Side-chain choices in a minibinder against a replication initiator A domain

The target is a Replication initiator A N-terminal domain-containing protein from Lachnospiraceae, or possibly one domain of it: MMDYFYNTQAEQFASVEIPKELLTGKSFSSLSASAKMLYAVLLDRMREAKRHNWYDEENRVYIIYPLRKLEEDISFSRHTIIDCMNELEEFGLIYKLQAKGKPSKIYVKNFNRRRMFQLIG

The starting design is a 68-residue minibinder: SDYFRFSRKSFQQIRELLKVGGNDVDLLEVFEFIRETRENYSDEEADKIIDAYAKRFLRKLKAKKAAQ

Backbone model:
């Protein structure tokens, strides 16, 4: 169902787009409001991917978001952010790839394929 | 439509509201307020309205916490 962002799919949008299903859909009703907002914040950070060259070997877009900066950008405690990250990962909306001695790569999943097609085409 | 669409400026304003309100913020209500405001007012007027909304929300949160 959900897929990665690839290549230029996260580039240069004049607007931020949040799927209404995330807020109103029955399948997402178990996600906390904090987790939904964290997803929106992560999705918005993906627009910096070109400037930071956040593409893996398969041209999938990821982000790097240090926890300290995320705390500054959203008014949640560190523990709340960690809990929200776990919620999102369990739901399949993000995937975190951690390597020893390196910052985690966060892949934000795209569950609205129609939005991606419209923005790229 | 299948999604809310916001300027980057409006999204920053939503983030500022959440920094103050956390889990007490009804995201759907906030998104609809900002969308309607941007549709019905010039960007300059909408900025003032959204800023006033955020300030009122902050005052309510501070008053609620002080009463606890």
């Amino acid at each position: 169902m959900m897929d990665y962002f690839y290549n230029t799919q996260a580039e240069q949008f004049a607007s931020v787009e949040i799927p209404k299903e995330l807020l109103t859909g029955k399948s997402f009703s178990s996600l906390s409001a904090s987790a939904k907002m964290l997803y929106a914040v992560l999705l918005d950070r993906m627009r910096e991917a070109k400037r930071h060259n956040w593409y893996d070997e398969e041209n999938r877009v990821y982000i790097i978001y240090p926890l300290r900066k995320l705390e500054e950008d959203i008014s949640f405690s560190r523990h709340t952010i960690i809990d929200c990250m776990n919620e999102l990962e369990e739901f399949g909306l993000i995937y975190k790839l951690q390597a020893k001695g390196k910052p985690s790569k966060i892949y934000v999943k795209n569950f609205n394929r129609r939005r991606m097609f419209q923005l790229i085409g | 439509s299948d999604y809310f669409r916001f300027s980057r400026k409006s999204f920053q304003q939503i983030r500022e509201l959440l920094k103050v309100g956390g889990n007490d913020v009804d995201l759907l209500e906030v998104f609809e307020f900002i969308r309607e405001t941007r549709e019905n007012y010039s960007d300059e007027e909408a900025d003032k309205i959204i800023d006033a909304y955020a300030k009122r929300f902050l005052r309510k949160l501070k008053a609620k916490k002080a009463a606890q």

A short binder strand pairs with the target strand S15 to P19, while two binder helices lie against the neighbouring surface. There the target offers nonpolar side chains, including L23, M37 and I74, alongside the acidic D44 and D73. All structures and binding effects described here are computed, and none is measured in a laboratory. Mutations are always in the binder, and each design is compared with the working design, the best so far, which at first is the starting sequence.

Binder R5, on the strand, rests against target S15 and E17 and forms a salt bridge with E17. Is the R5K design predicted to be a tighter or a looser binder? Neither; its computed affinity is about the same, and R5 stays. Lysine still touches E17 but gives up the salt bridge and the S15 contact, which suggests that neither contributes much.

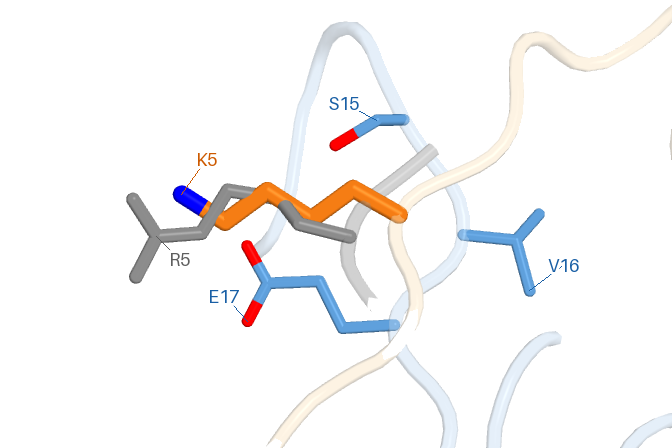
R5K beside target S15, V16 and E17, with the old side chain in gray, the new one in orange and target residues in blue. Throughout, dashed lines are the polar contacts of just the one model drawn; the text counts only contacts that most of the models share.

Binder L28, in the second helix, touches target T24. Does L28F outperform the working design in predicted binding? No, they perform alike, and leucine is retained. The ring reaches target L23 as well as T24, but the added contact brings no evident benefit.

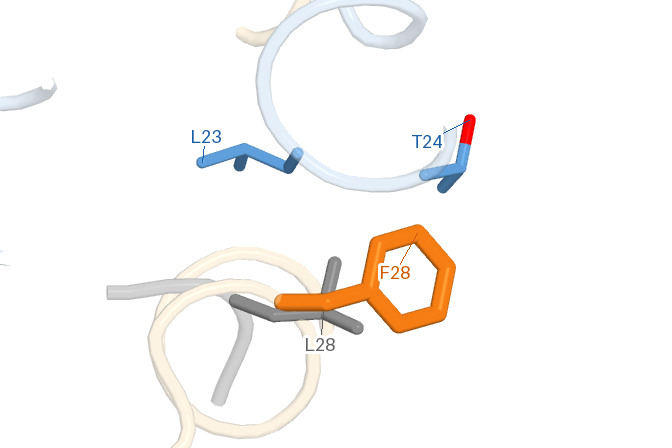
L28F with target L23 and T24.

Binder Y3 lies along target E17, I18 and P19, while binder F11, in the first helix, sits against target V16, M37, A40 and D44. Does Y3E+F11R improve modelled binding? No, it makes it far worse, and the pair is dropped. The complex cannot be modelled with confidence, so the new contacts are unknown. Putting a charge in the largely nonpolar surroundings of F11 is a plausible cause, though the two mutations are not separated.

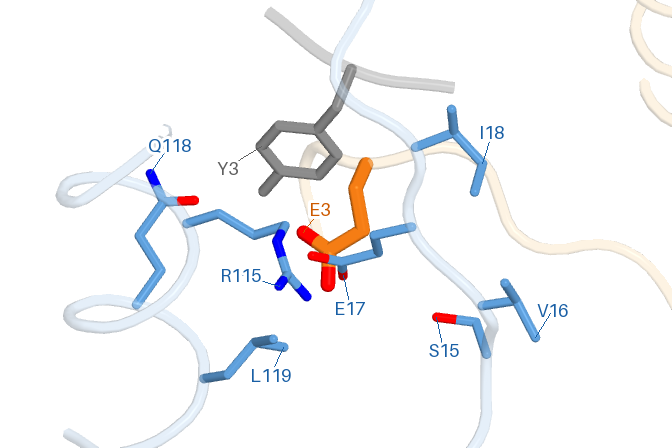
Y3E, with the variant laid onto the earlier design's pose, near target S15 to I18, R115, Q118 and L119.

Binder F4 makes a backbone hydrogen bond with target I18 and rests its ring on target K20 and L23. Is F4N predicted to strengthen or weaken binding? It is predicted to weaken it, so F4 stays. No reliable bound structure emerges. A small polar amide probably cannot replace the ring against leucine and the hydrocarbon part of lysine.

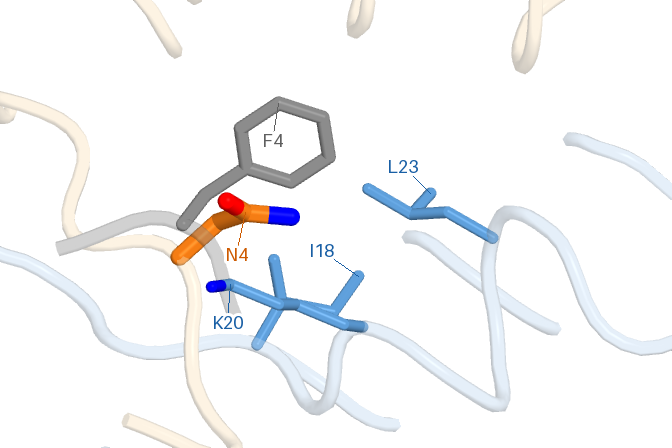
F4N with target I18, K20 and L23.

F4D replaces the same ring, next to target K20 and L23, with an acid. Is this design expected to bind worse than the working design? Yes, and it too is set aside. Its placement is uncertain, but any attraction to K20 apparently fails to make up for the lost nonpolar surface.

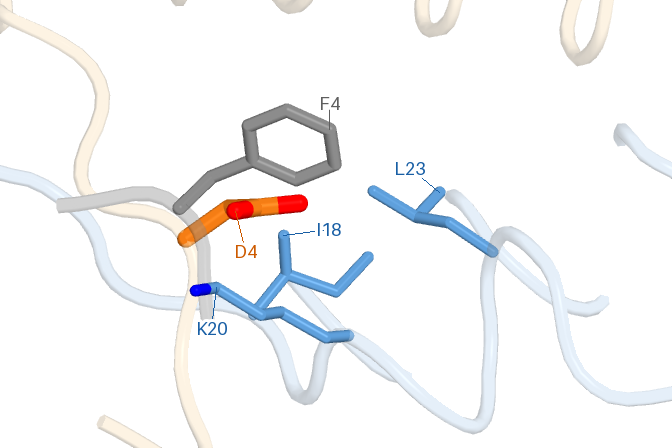
F4D with target I18, K20 and L23.

Binder I14, in the first helix, leans on target M37. Does I14Y impair predicted binding? Yes, it does, and isoleucine remains. There is no dependable model of the new contacts, but tyrosine may be too bulky or too polar for the space beside the methionine.

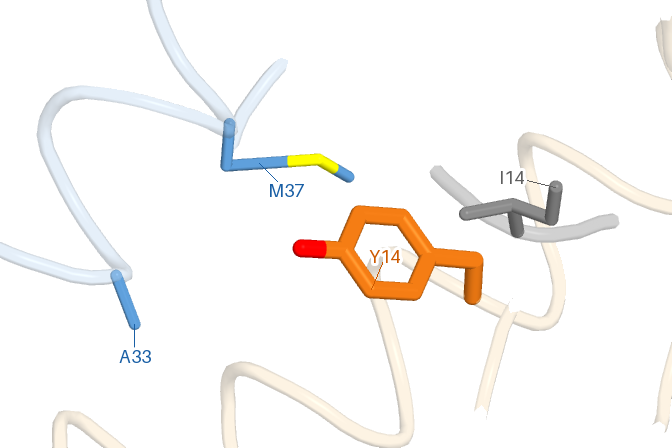
I14Y with target A33 and M37.

Binder D2 has a backbone hydrogen bond with target K20 and a salt bridge with target R114, and binder N23, in another loop, hydrogen-bonds to target S34. Is D2P+N23D modelled as a tighter or a looser binder? Neither, so the pair is not kept. P2 preserves the backbone bond without the salt bridge, and D23 makes no lasting contact. Binder F6 gains contact with target V16, while binder R5 loses target S15. The lost polar links may be worth little, or the changes may offset each other.

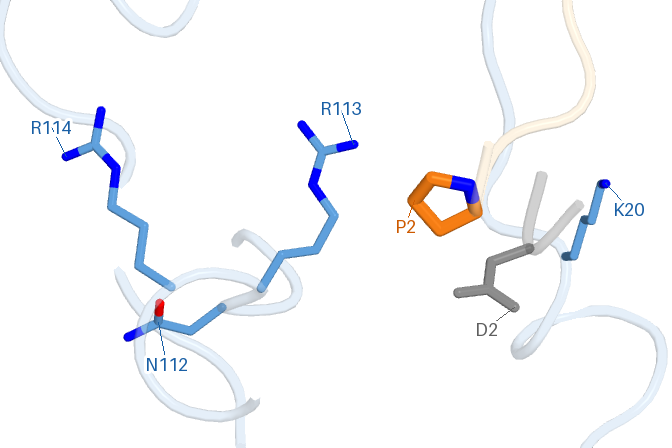
D2P with target K20, N112, R113 and R114.

Binder R15, in the first helix, forms salt bridges with target D44 and D73 and lies against D73. Does R15V outperform the working design in predicted binding? Yes, by a large margin, and it becomes the working design. Valine settles against target I74 and F76. Elsewhere, binder F4 gains target I18, binder F11 trades target A40 for I74, and binder Q12 hydrogen-bonds to target S75, against which binder K19 no longer rests. Binder R8 is also no longer close to the like-charged target R47. A compact nonpolar side chain probably lets the helix seat better on this hydrophobic patch, which outweighs two salt bridges that must compete with water.

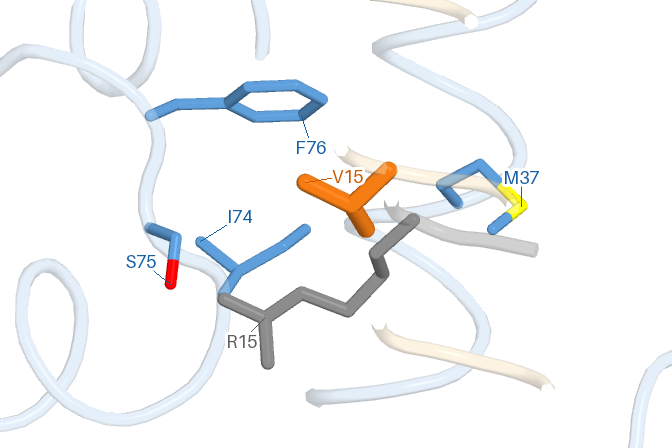
R15V, with the old binder laid onto the new pose, beside target M37, I74, S75 and F76.

Binder S1 hydrogen-bonds through its backbone to target K20, and binder R8, in the first helix, touches target A14 and V16 and forms a salt bridge with D44. Does S1E+R8M improve computed binding? No, it makes it worse, and neither mutation is adopted. E1 keeps the backbone bond, while M8 retains only the V16 contact. Binder R35 is no longer near the like-charged target K20, yet this does not compensate. The cost could come from the lost arginine contacts, the new acid or both.

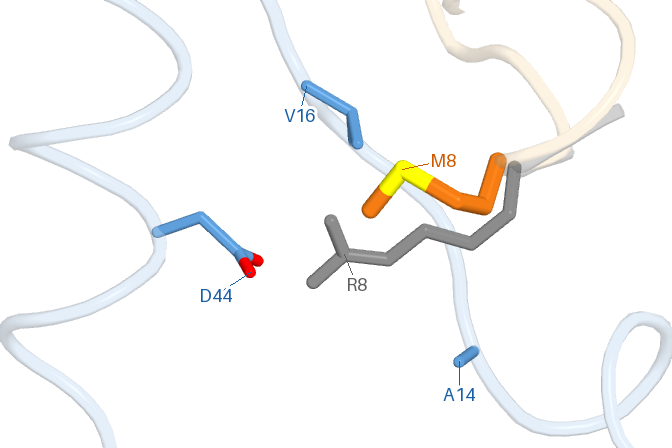
R8M with target A14, V16 and D44.

The ring of binder F4 now covers target I18, K20 and L23. Is F4L predicted to strengthen or weaken binding? It is predicted to weaken it greatly, so phenylalanine stays. Leucine holds the backbone bond with I18, but its side chain reaches only K20, and binder R35 again ends up farther from that lysine. Together with F4N and F4D, this suggests that position 4 needs the breadth of the ring as well as nonpolar character.

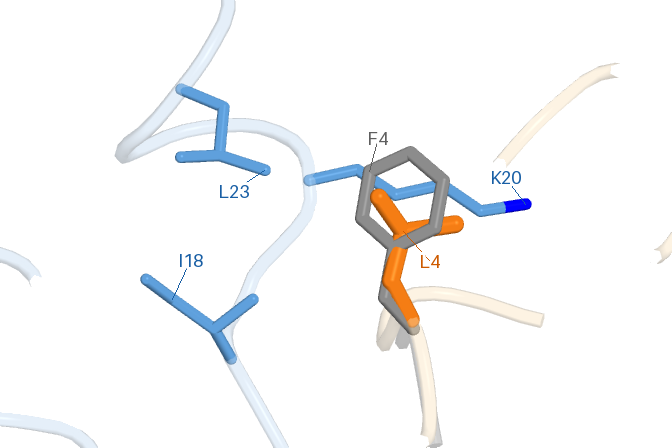
F4L with target I18, K20 and L23.

Binder Y3 still lies along target E17, I18 and P19. Is Y3N expected to bind worse than the working design? No, about the same, and the working design is unchanged. Asparagine hydrogen-bonds to E17 and still touches I18, so a polar contact seems able to stand in for some of the ring's packing.

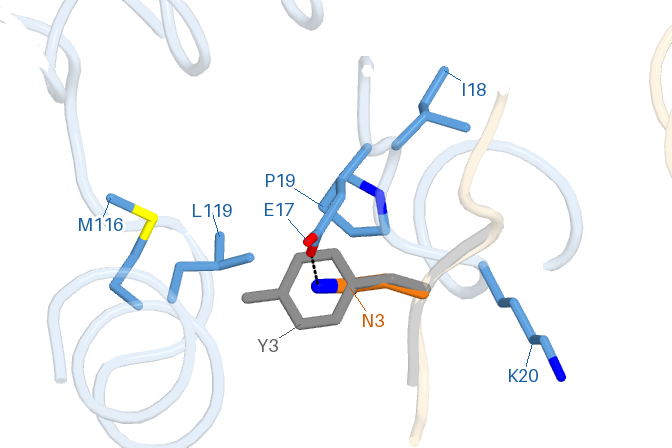
Y3N with target E17 to K20, M116 and L119.

Binder R5 touches target E17 and pairs with its charge, and binder I14 contacts target M37. Does R5H+I14R impair predicted binding? Yes, severely, and the pair is discarded. No trustworthy bound arrangement is found. A long charged side chain against M37 is the likelier culprit, since I14Y also does harm while R5K is tolerated, but neither mutation is tested alone.

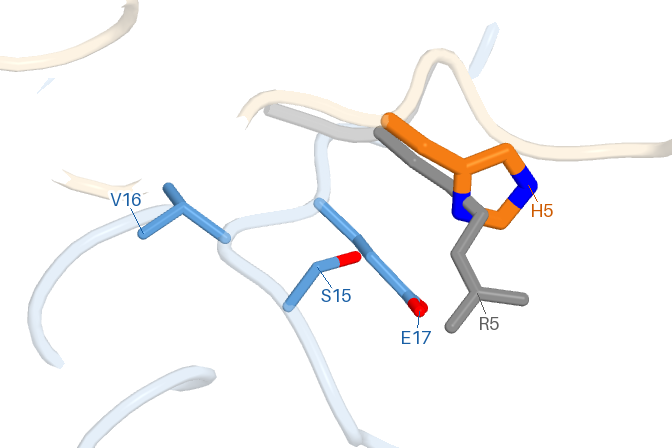
R5H with target S15, V16 and E17.

Binder D2 now makes only its backbone bond with target K20, and binder L18, in the first helix, sits among target A33, M37 and F76. Is D2P+L18I predicted to be a tighter or a looser binder? Tighter, and both mutations join R15V in the working design. P2 keeps the backbone bond, and the new isoleucine adds target S34 to the leucine's three partners. Its branching may fit the target helix better, and proline may stiffen the approach to the strand. The earlier neutral pair containing D2P hints at L18I, but does not settle the credit.

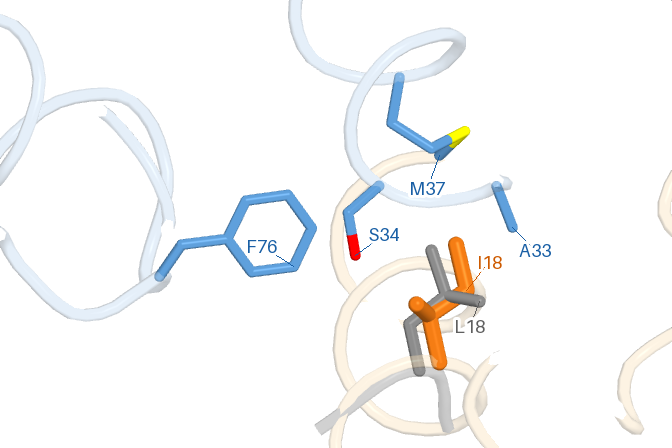
L18I with target A33, S34, M37 and F76.

Binder F6 pairs its backbone with target V16, and its ring has no steady target contact in the working design. Does F6V outperform that design in modelled binding? Yes, and it is carried forward. Valine makes the same backbone bond, so the contacts do not explain the gain. One possibility is that a smaller, beta-branched residue favors the strand shape needed for pairing.

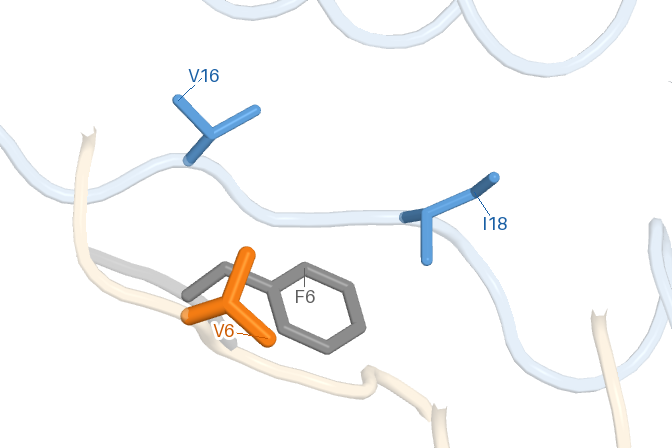
F6V with target V16 and I18.

Binder R5 retains its salt bridge with target E17, and binder V15 rests on target I74 and F76. Does R5V+V15I improve predicted binding? No, it is roughly neutral and is not kept. V5 touches E17 without a salt bridge, and I15 additionally reaches target M37. Unless the two effects cancel, the charge at position 5 is dispensable and position 15 has room for one more carbon.

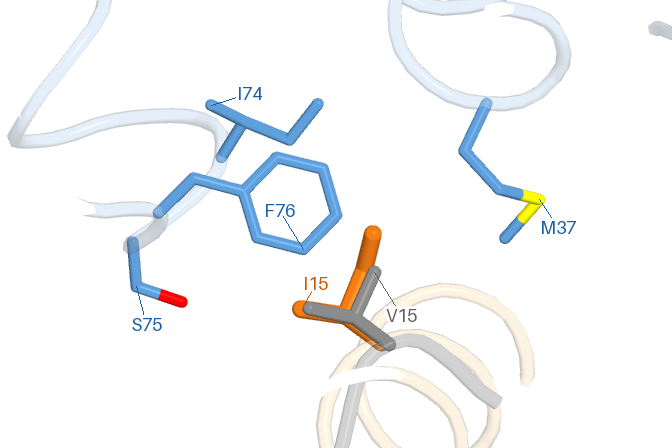
V15I with target M37, I74, S75 and F76.

Binder R8 now has a backbone hydrogen bond with target A14, besides touching A14 and V16 and pairing with D44. Is R8M alone predicted to strengthen or weaken binding? Neither, and arginine stays. Methionine keeps only the V16 contact, while binder Q12 gains a hydrogen bond to the backbone of target D73. The D44 salt bridge thus looks replaceable here. That casts suspicion on S1E in the earlier pair, although the working design has changed in between.

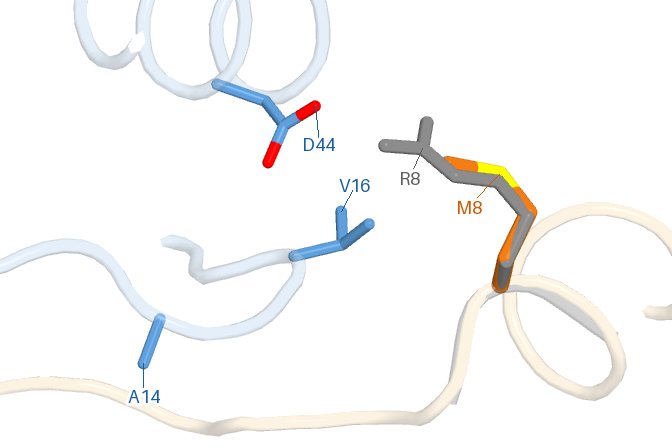
R8M beside target A14, V16 and D44.

Y3F removes the hydroxyl from the binder ring that lies on target E17, I18 and P19. Does it impair computed binding? No, that is left intact, and with no gain tyrosine is retained. Phenylalanine touches the same three residues, so the hydroxyl appears to add little.

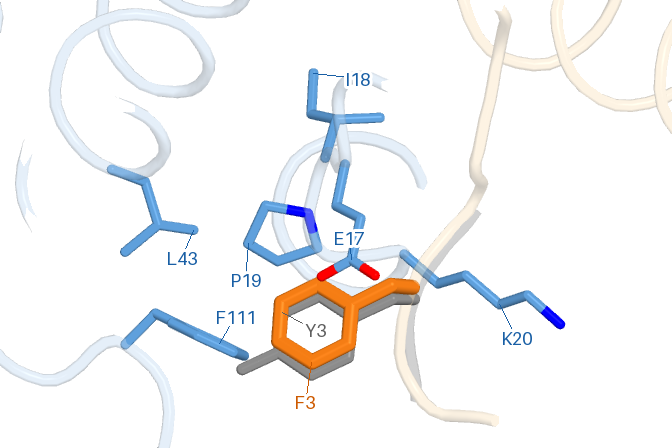
Y3F with target E17 to K20, L43 and F111.

The best design overall carries D2P+F6V+R15V+L18I and is predicted to bind far better than the start, with a confidently modelled interface: SPYFRVSRKSFQQIVELIKVGGNDVDLLEVFEFIRETRENYSDEEADKIIDAYAKRFLRKLKAKKAAQ

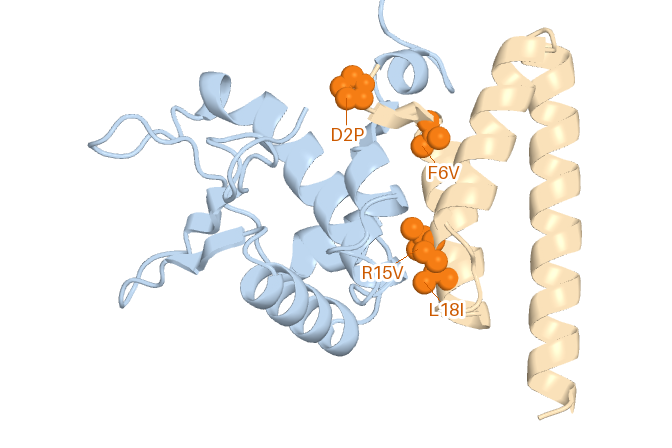
The whole final complex, with the target in pale blue, the binder in pale orange and the side chains that differ from the start as orange spheres.

The predictions favor a binder that pairs its backbone with target V16, I18 and K20 and covers the adjoining nonpolar surface with well-fitted side chains. On the binder strand, that means phenylalanine at position 4, spanning target I18, K20 and L23, and valine in preference to phenylalanine at position 6. In the first helix, a compact nonpolar residue at position 15, facing target I74 and F76, gives the largest predicted gain. Binder F11, I14 and I18 gather around target M37, joined by binder L27 and F31, two positions that are never varied.

Binder positions 3, 5, 8 and 28 accept some substitutions with little predicted effect, and salt bridges appear to count for less than nonpolar fit. The predictions argue against a smaller or polar residue at position 4, tyrosine at 14 and arginine at 15, and, on the evidence of paired mutations only, against arginine at 11 or 14, where it would face target M37.